Designing a minibinder against a Lactobacillaceae head decoration protein

The target was a head decoration protein from Lactobacillaceae, or possibly one domain of it. Its site was a patch of strands and neighbouring loops with aromatic, aliphatic and charged side chains.

Target sequence: MIETFGGTTQVLGNVMNKVAFPVQLNDAGITADANGKKIIPAGTPVGGAVDALQDETAVLGKVDDETAQGILEHDVDVTSGQGNGTLIVWGFVNELRIKDVTISDAVKTALKGRVTFIKRNPM

Starting design, a helical minibinder of 94 residues: DDDDDDDEEFRKRRRRKYRKIIRMFIEGMEAMRDAVEAGDLDKEELMRAFEALMEMFRELAEENGFEGDESAEGFERFFERMFEMLLEIVEKLQ

In silico complex, binder last:
Amino acid sequence: MIETFGGTTQVLGNVMNKVAFPVQLNDAGITADANGKKIIPAGTPVGGAVDALQDETAVLGKVDDETAQGILEHDVDVTSGQGNGTLIVWGFVNELRIKDVTISDAVKTALKGRVTFIKRNPM
Amino acid sequence: DDDDDDDEEFRKRRRRKYRKIIRMFIEGMEAMRDAVEAGDLDKEELMRAFEALMEMFRELAEENGFEGDESAEGFERFFERMFEMLLEIVEKLQ
Repeated sequence: MIETFGGTTQVLGNVMNKVAFPVQLNDAGITADANGKKIIPAGTPVGGAVDALQDETAVLGKVDDETAQGILEHDVDVTSGQGNGTLIVWGFVNELRIKDVTISDAVKTALKGRVTFIKRNPM
Repeated sequence: DDDDDDDEEFRKRRRRKYRKIIRMFIEGMEAMRDAVEAGDLDKEELMRAFEALMEMFRELAEENGFEGDESAEGFERFFERMFEMLLEIVEKLQ
């Protein structure tokens, strides 16, 4: 039985609908906020030269193109230059719950079949 | 009675890695079921999602030497009935 997440920021719908892996994230392209923090928001596409699915030591960063390997599940603090995150590599992500990130067509193409972006309507 | 400790340790590590990986992919199958029941997928989306999950597992299985029932073919056989049931549900909702 999977324990409920301790964090509460979610890009998923009602239930965890994913295959996800722990991953390291760098601060490339991340600008410090007013408090001096560098935060990669949940929903951000990330990638890098090393395939995280094949190499657990991979360090990924924010991308907005066909090199995306997946979508961050939670906000990640990279203020010190690197942080620990969770990478959604396969699953069903509710696009309406991604508040601070726009998912480009290039990213959607790169993730087609693996990550399905849904827009769950209220019942 | 050939007790090679190195061989036994190698097999234990492989089984441990398989258990970690298969748990994540079982969760993927459960996620697919939940999405189907919520009406979030059409037939083509369900087929593409399953094919992508199989491809991901196949790559990991080949890299780690999973064989027999633990291979990609074993994974597909294990979930074949569930996938067929999900297809039936999707077709009824159409």

Binding was never measured, and every structure and outcome here came from a predictive model. Each step edited the template, meaning the best design up to that point, and was compared with it. At the start, binder helices 1 and 2 lay against the target's N17, F21, L53, V89, W90, F92, G113 and R114.

Step 1. L60Q and E63K, in helix 2, were predicted to be beneficial. L60 had only rested against the target's L53, whereas glutamine kept that contact and hydrogen-bonded to the target's D51 and Q54. K63 formed a salt bridge with D51, plausibly suiting this acidic loop better than glutamate had. The pose also shifted: binder E59 paired with the target's K112 and R114, and binder M24 moved from the target's F21 to V19. Both edits entered the template, their separate contributions unknown.

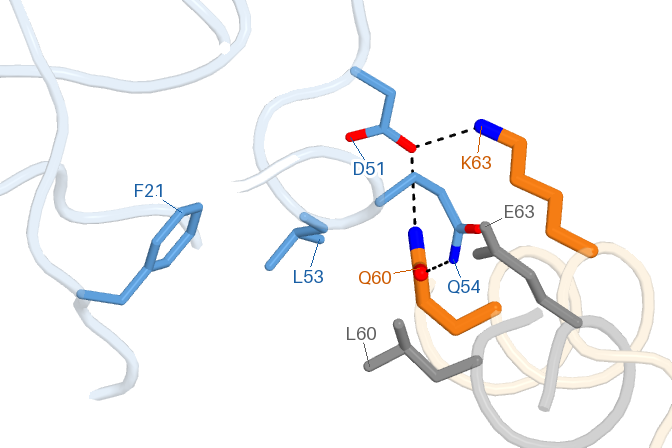
L60Q and E63K near target F21, D51, L53 and Q54, with old side chains in gray, new ones in orange and target residues in blue. In every panel, a dashed line is a polar contact in that particular model; a bond that most other predictions lack is treated as absent in the text.

Step 2. With A52T and N64G, in helix 2, the design ranked higher. A52 had touched the target's R114; threonine also reached G113 and added a hydrogen bond to W90, although binder A49 lost its backbone bond to W90. G64, like the asparagine before it, only grazed the target's Q54, but binder Q60 gained a backbone hydrogen bond there. Either edit could have helped, and both were kept.

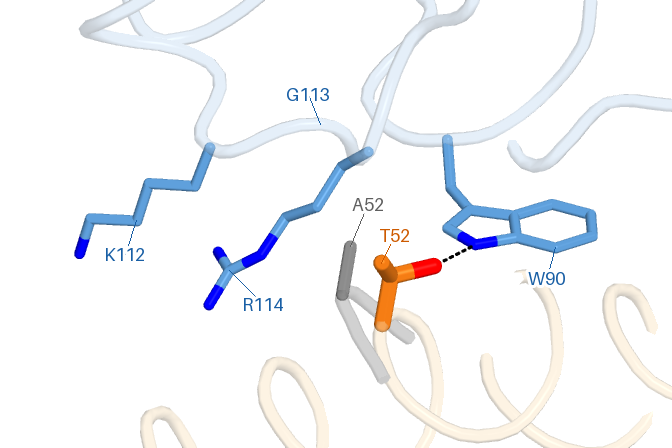
A52T with target W90, K112, G113 and R114.

Step 3. M56N and Q60N were predicted to be strongly deleterious. The model could no longer place the binder reliably. M56 had lain against the target's W90 and R114, a surface that a short polar side chain would probably cover poorly. Asparagine at 60 may also have been too short to reproduce the glutamine's bonds to the target's D51 and Q54.

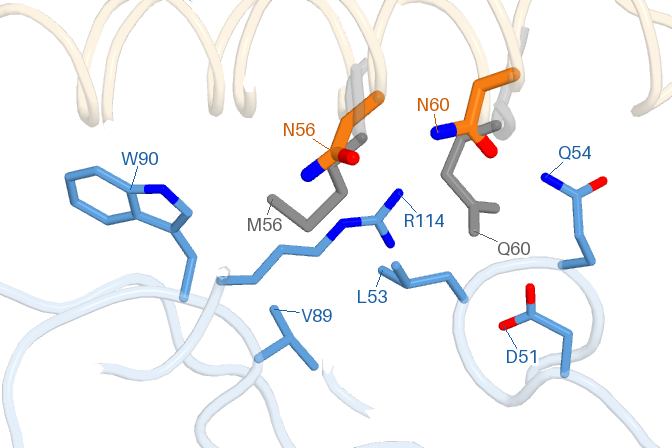
M56N and Q60N overlaid on the template's pose, with target D51, L53, Q54, V89, W90 and R114.

Step 4. A49S and G64A were predicted to be neutral. Binder residue 49 exchanged contact with the target's W90 for F92, residue 64 still only brushed Q54, and binder M24 regained the target's F21. These small substitutions appeared to be tolerated, but the template stayed as it was.

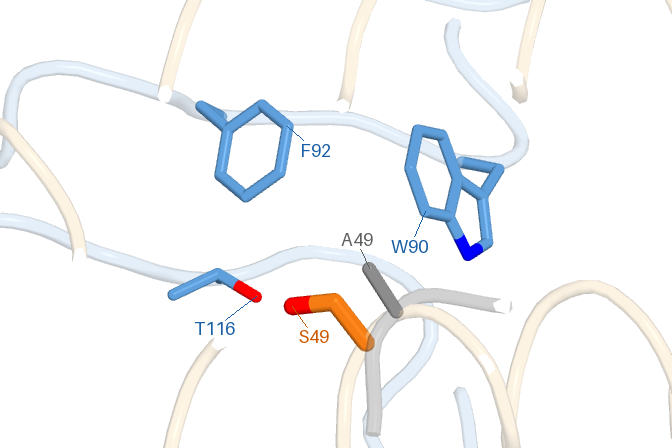
A49S with target W90, F92 and T116.

Step 5. M32L, in helix 1, raised the predicted affinity. Both side chains sat against the target's W90, so the contacts did not explain the gain. Leucine is branched and less flexible, and may have fitted the indole ring at a lower entropic cost. It was carried forward.

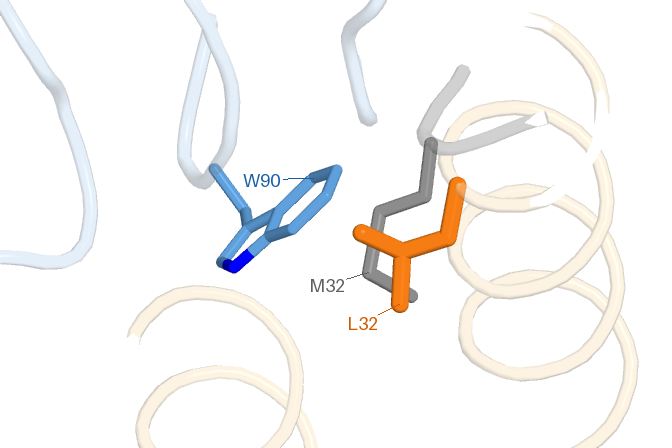
M32L with target W90.

Step 6. M56F was predicted to bind much more weakly. Phenylalanine kept the methionine's contacts with the target's V89, W90 and R114 and added L53. Around it, however, binder T52 lost the target's R114, E59 lost its salt bridge to K112, and Q60 lost its hydrogen bond to D51. In this template, the rigid ring seemed to fit at its neighbours' expense.

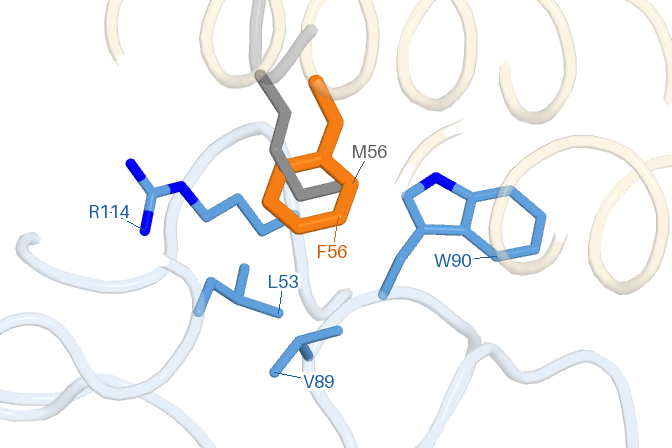
M56F with target L53, V89, W90 and R114.

Step 7. K17Q, D40E, Q60L and G64S together ranked far lower. E40, in a binder loop, gained a salt bridge to the target's R120. But L60 could not make the glutamine's side-chain bonds to the target's D51 and Q54. The hydrogen bonds to Q54 from binder K17 and the G64 backbone, both present in the template by then, also disappeared. Losing this polar network probably outweighed the new ion pair.

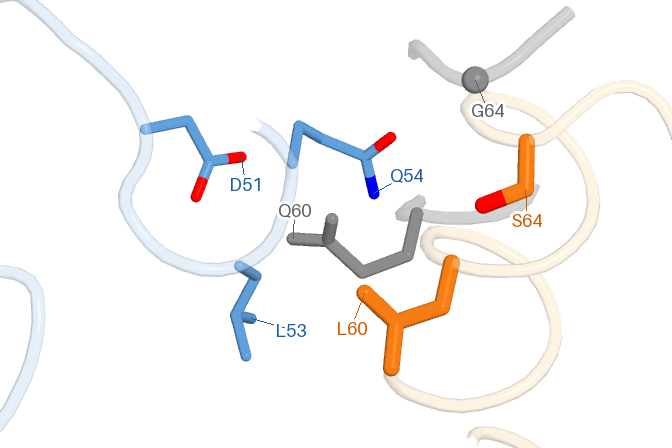
Q60L and G64S with target D51, L53 and Q54.

Step 8. With E55P and E59P, predicted affinity fell sharply, and no dependable complex emerged. E55 had only skimmed the target's R114, but E59 had formed salt bridges with K112 and R114. Proline carries no charge and lacks the backbone NH that a helix needs, so the edits probably distorted helix 2 as well as removing the ion pairs.

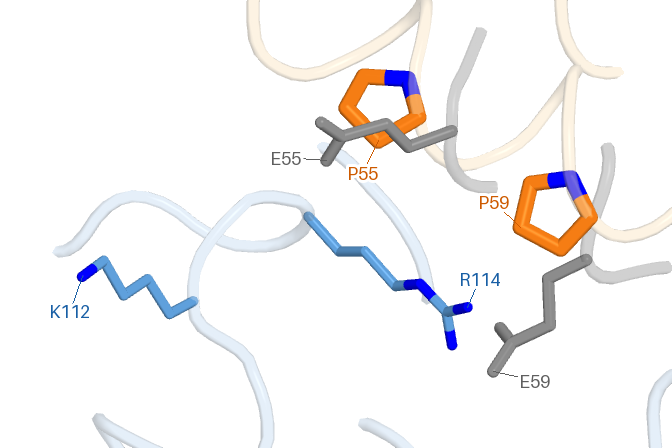
E55P and E59P with target K112 and R114.

Step 9. T52S and L53K were far inferior by the score, leaving the binding mode uncertain. T52 had hydrogen-bonded to the target's W90 and lain against G113 and R114; serine retained the hydroxyl but lacked the methyl group. Binder L53 had rested on W90, so lysine would have put a charge into a hydrophobic contact, the likelier of the two problems.

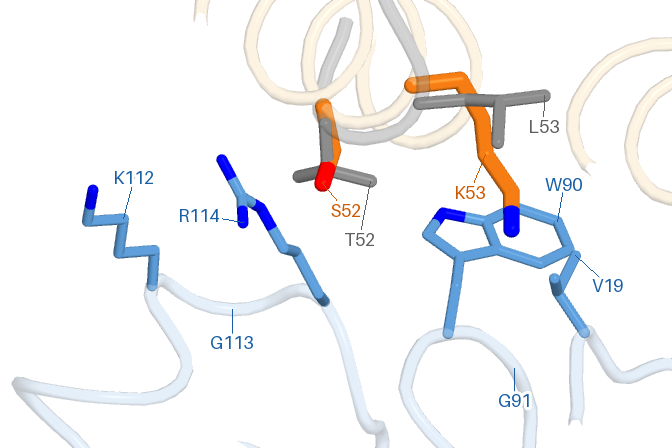
T52S and L53K overlaid on the template's pose, with target V19, W90, G113 and R114.

Step 10. K20T, A31K, A49V and E59Y were predicted to be highly deleterious. No convincing pose was found. Binder K20 had been marginal to the interface, while A31 had sat against the target's N17 and A49 at the edge of W90. A long, charged lysine may have been hard to accommodate at 31, and tyrosine could not replace the salt bridges of E59. No single cause could be separated out.

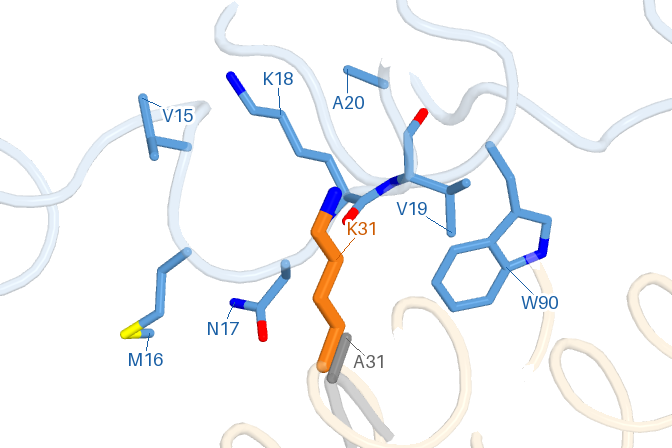
A31K overlaid on the template's pose, with target M16, N17, K18, V19 and W90.

Step 11. The variant with K17Q, E45M and M56F ranked much lower. Q17 still touched the target's Q54 but lacked the lysine's hydrogen bond, and residue 45 made no lasting contact in either form. F56 reached the target's L53, V89 and R114 but lost W90, again suggesting that the ring did not settle well in this template.

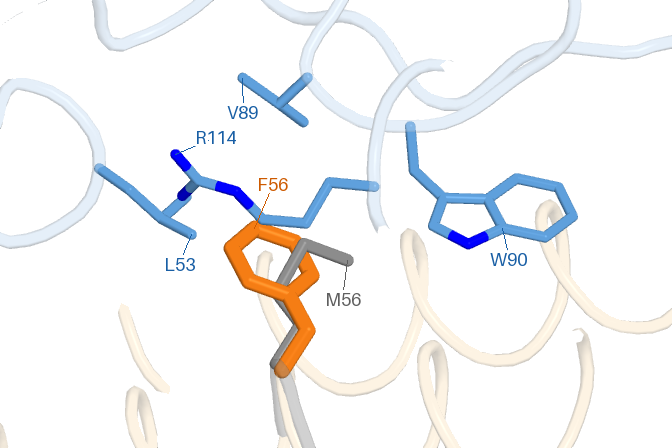
M56F with target L53, V89, W90 and R114.

Step 12. L32M, L41I, E59W and K63R lowered the predicted affinity greatly, and the binder's placement became unreliable. L32M undid the gain of step 5, and tryptophan removed the charge that had paired with the target's K112 and R114. Those were likelier causes than K63R, which kept a positive charge for the target's D51, or L41I, in a loop then making no stable contact.

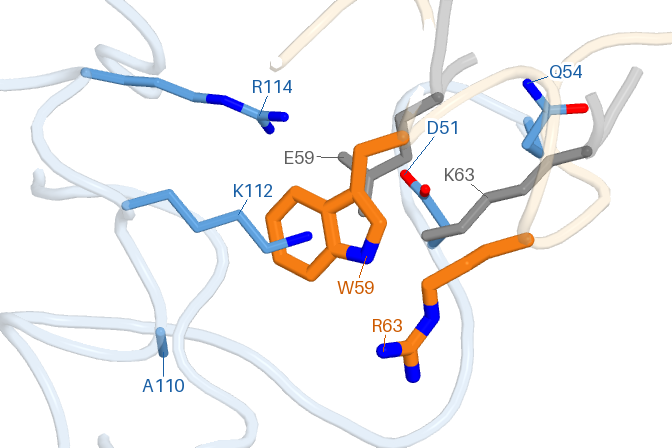
E59W and K63R overlaid on the template's pose, with target D51, Q54, K112 and R114.

Step 13. The design with A49L and E59W was predicted to bind far more weakly. Where alanine had just reached the target's W90, L49 made a backbone hydrogen bond to it and also touched F92, G113 and R114. But the pose shifted, and W59 lay on the target's F21 and L53, away from the glutamate's partners K112 and R114. Binder K17 and Q60 lost their hydrogen bonds to the target's Q54 and D51, respectively. The extra packing apparently did not make up for the polar losses.

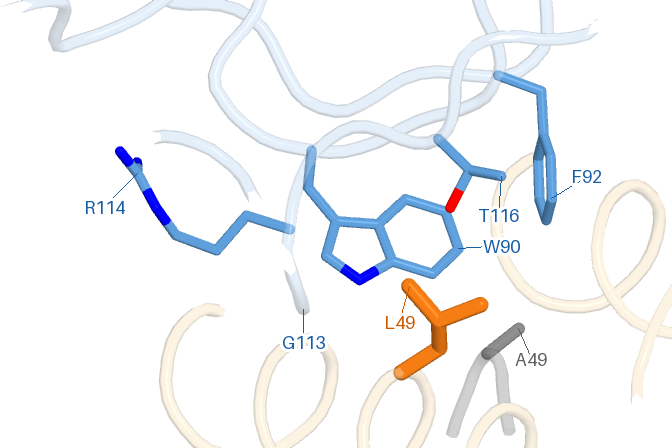
A49L with target W90, F92, G113, R114 and T116.

Step 14. A31V, A49G and Q60N ranked far lower, and the model settled on no trustworthy pose. Valine added bulk beside the target's N17, and glycine may have loosened helix 2 near W90. Q60N, shared with step 3, again shortened the side chain that bonded to the target's D51 and Q54. That made it a suspect, though it was never tried alone.

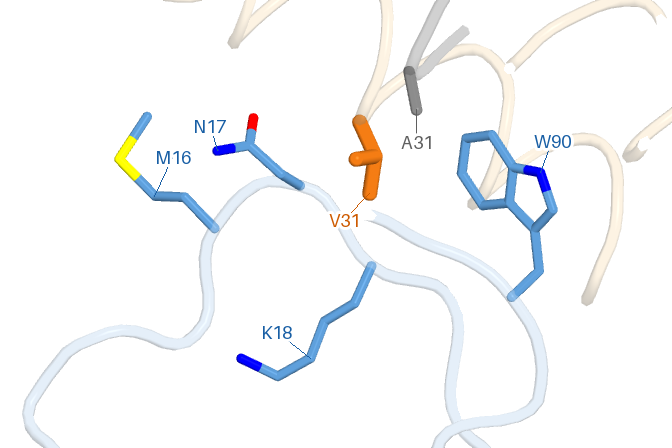
A31V with target M16, N17, K18 and W90.

Step 15. R16N and Q60E were inferior by the score. Binder residue 16 lost its salt bridge with the target's E56. E60 kept the bonds to the target's Q54 but set a negative charge beside D51, where the neutral amide had made a hydrogen bond. Binder K17 also lost its bond to Q54. Both edits plausibly worsened the match to this acidic loop.

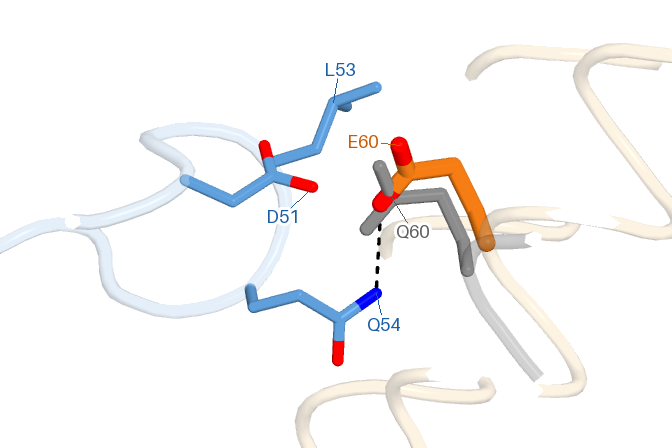
Q60E with target D51, L53 and Q54.

Step 16. With D2R, A31V and A35M, all in helix 1, the design was predicted to bind more tightly. Residue 2 stayed clear of the target. V31 kept the target's N17 and reached W90, while M35 lay against N17 and F92, where alanine had only grazed N17. The larger hydrophobic side chains probably filled space beside the aromatic rings, which suggested that A31V had not by itself caused the loss in step 14. All three edits joined the template.

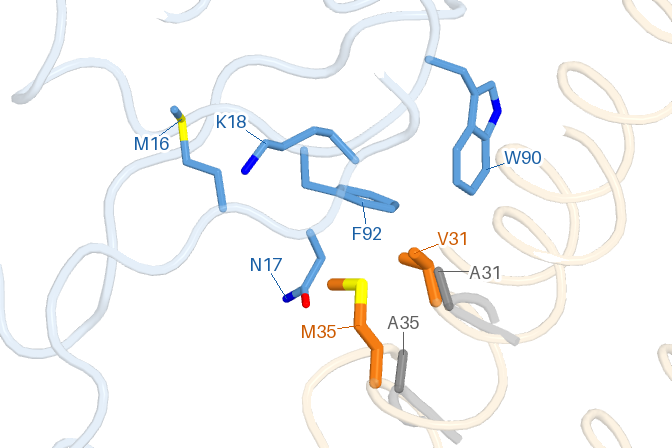
A31V and A35M with target M16, N17, K18, W90 and F92.

Step 17. M24L, E37M, M56F and F78W were superior by the score. L24 added the target's F21 to the methionine's contacts with V19 and L53. F56 added the target's L53 to V89, W90 and R114, this time with the polar bonds of binder E59 and Q60 intact. Binder V31 gained the target's M16, and A49 lost a backbone bond to W90 that had reappeared in the template. Neither residue 37 nor residue 78, in helix 3, made steady contact. Given steps 6 and 11, the ring probably depended on its altered surroundings, perhaps L24 or the edits of step 16. All four edits were retained.

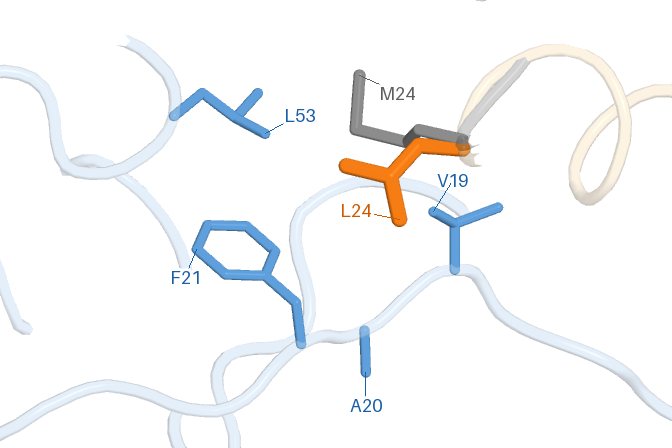
M24L with the earlier binder overlaid on the new pose, alongside target V19, A20, F21 and L53.

Step 18. L53A and K63E were predicted to be severely deleterious, and no reliable pose remained. Trimming binder L53 would have left a gap against the target's W90. Glutamate at 63 replaced the salt-bridge partner of the target's D51 with a like charge. Either could have accounted for the result.

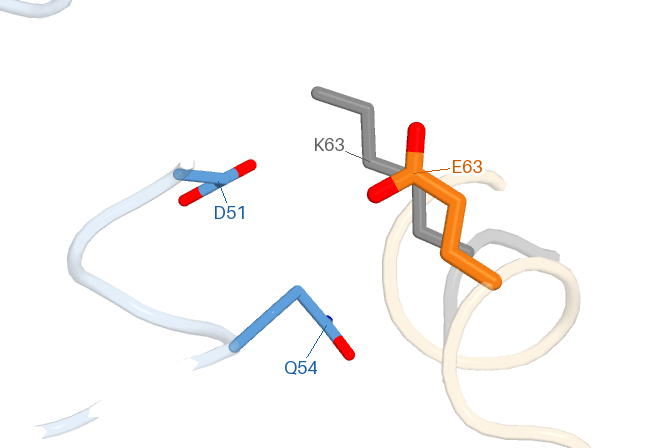
K63E overlaid on the template's pose, with target D51 and Q54.

The best design overall came from step 17 and carried the edits of steps 1, 2, 5, 16 and 17. It ranked far higher than the start, and its interface was predicted with confidence.

Final sequence: DRDDDDDEEFRKRRRRKYRKIIRLFIEGMEVLRDMVMAGDLDKEELMRAFETLMEFFREQAEKGGFEGDESAEGFERWFERMFEMLLEIVEKLQ

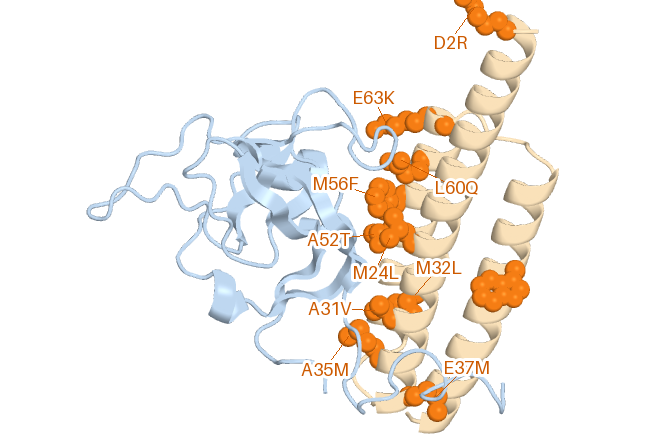
The whole final complex, with the target in pale blue, the binder in pale orange and side chains differing from the start as orange spheres.

The predictions favored a hydrophobic centre around the target's W90, supplied by binder V31, L32, L53 and F56, with T52 adding a hydrogen bond. Binder L24 covered the target's V19, F21 and L53, and M35 and L41 covered F92. Only the preference for leucine at 32 was established by a single edit, and phenylalanine at 56 was favored only in the later surroundings.

At the rim, the predictions favored matched polar groups: binder glutamate at 59 for the target's K112 and R114, glutamine at 60 for D51 and Q54, lysine at 63 for D51, lysine at 17 and the G64 backbone for Q54, and arginine at 16 for E56. They disfavored variants that placed acids beside the target's D51, shortened binder Q60 or made it nonpolar, replaced E59, shrank or charged binder L53, or put prolines in helix 2. Added packing generally ranked higher only when this polar rim survived.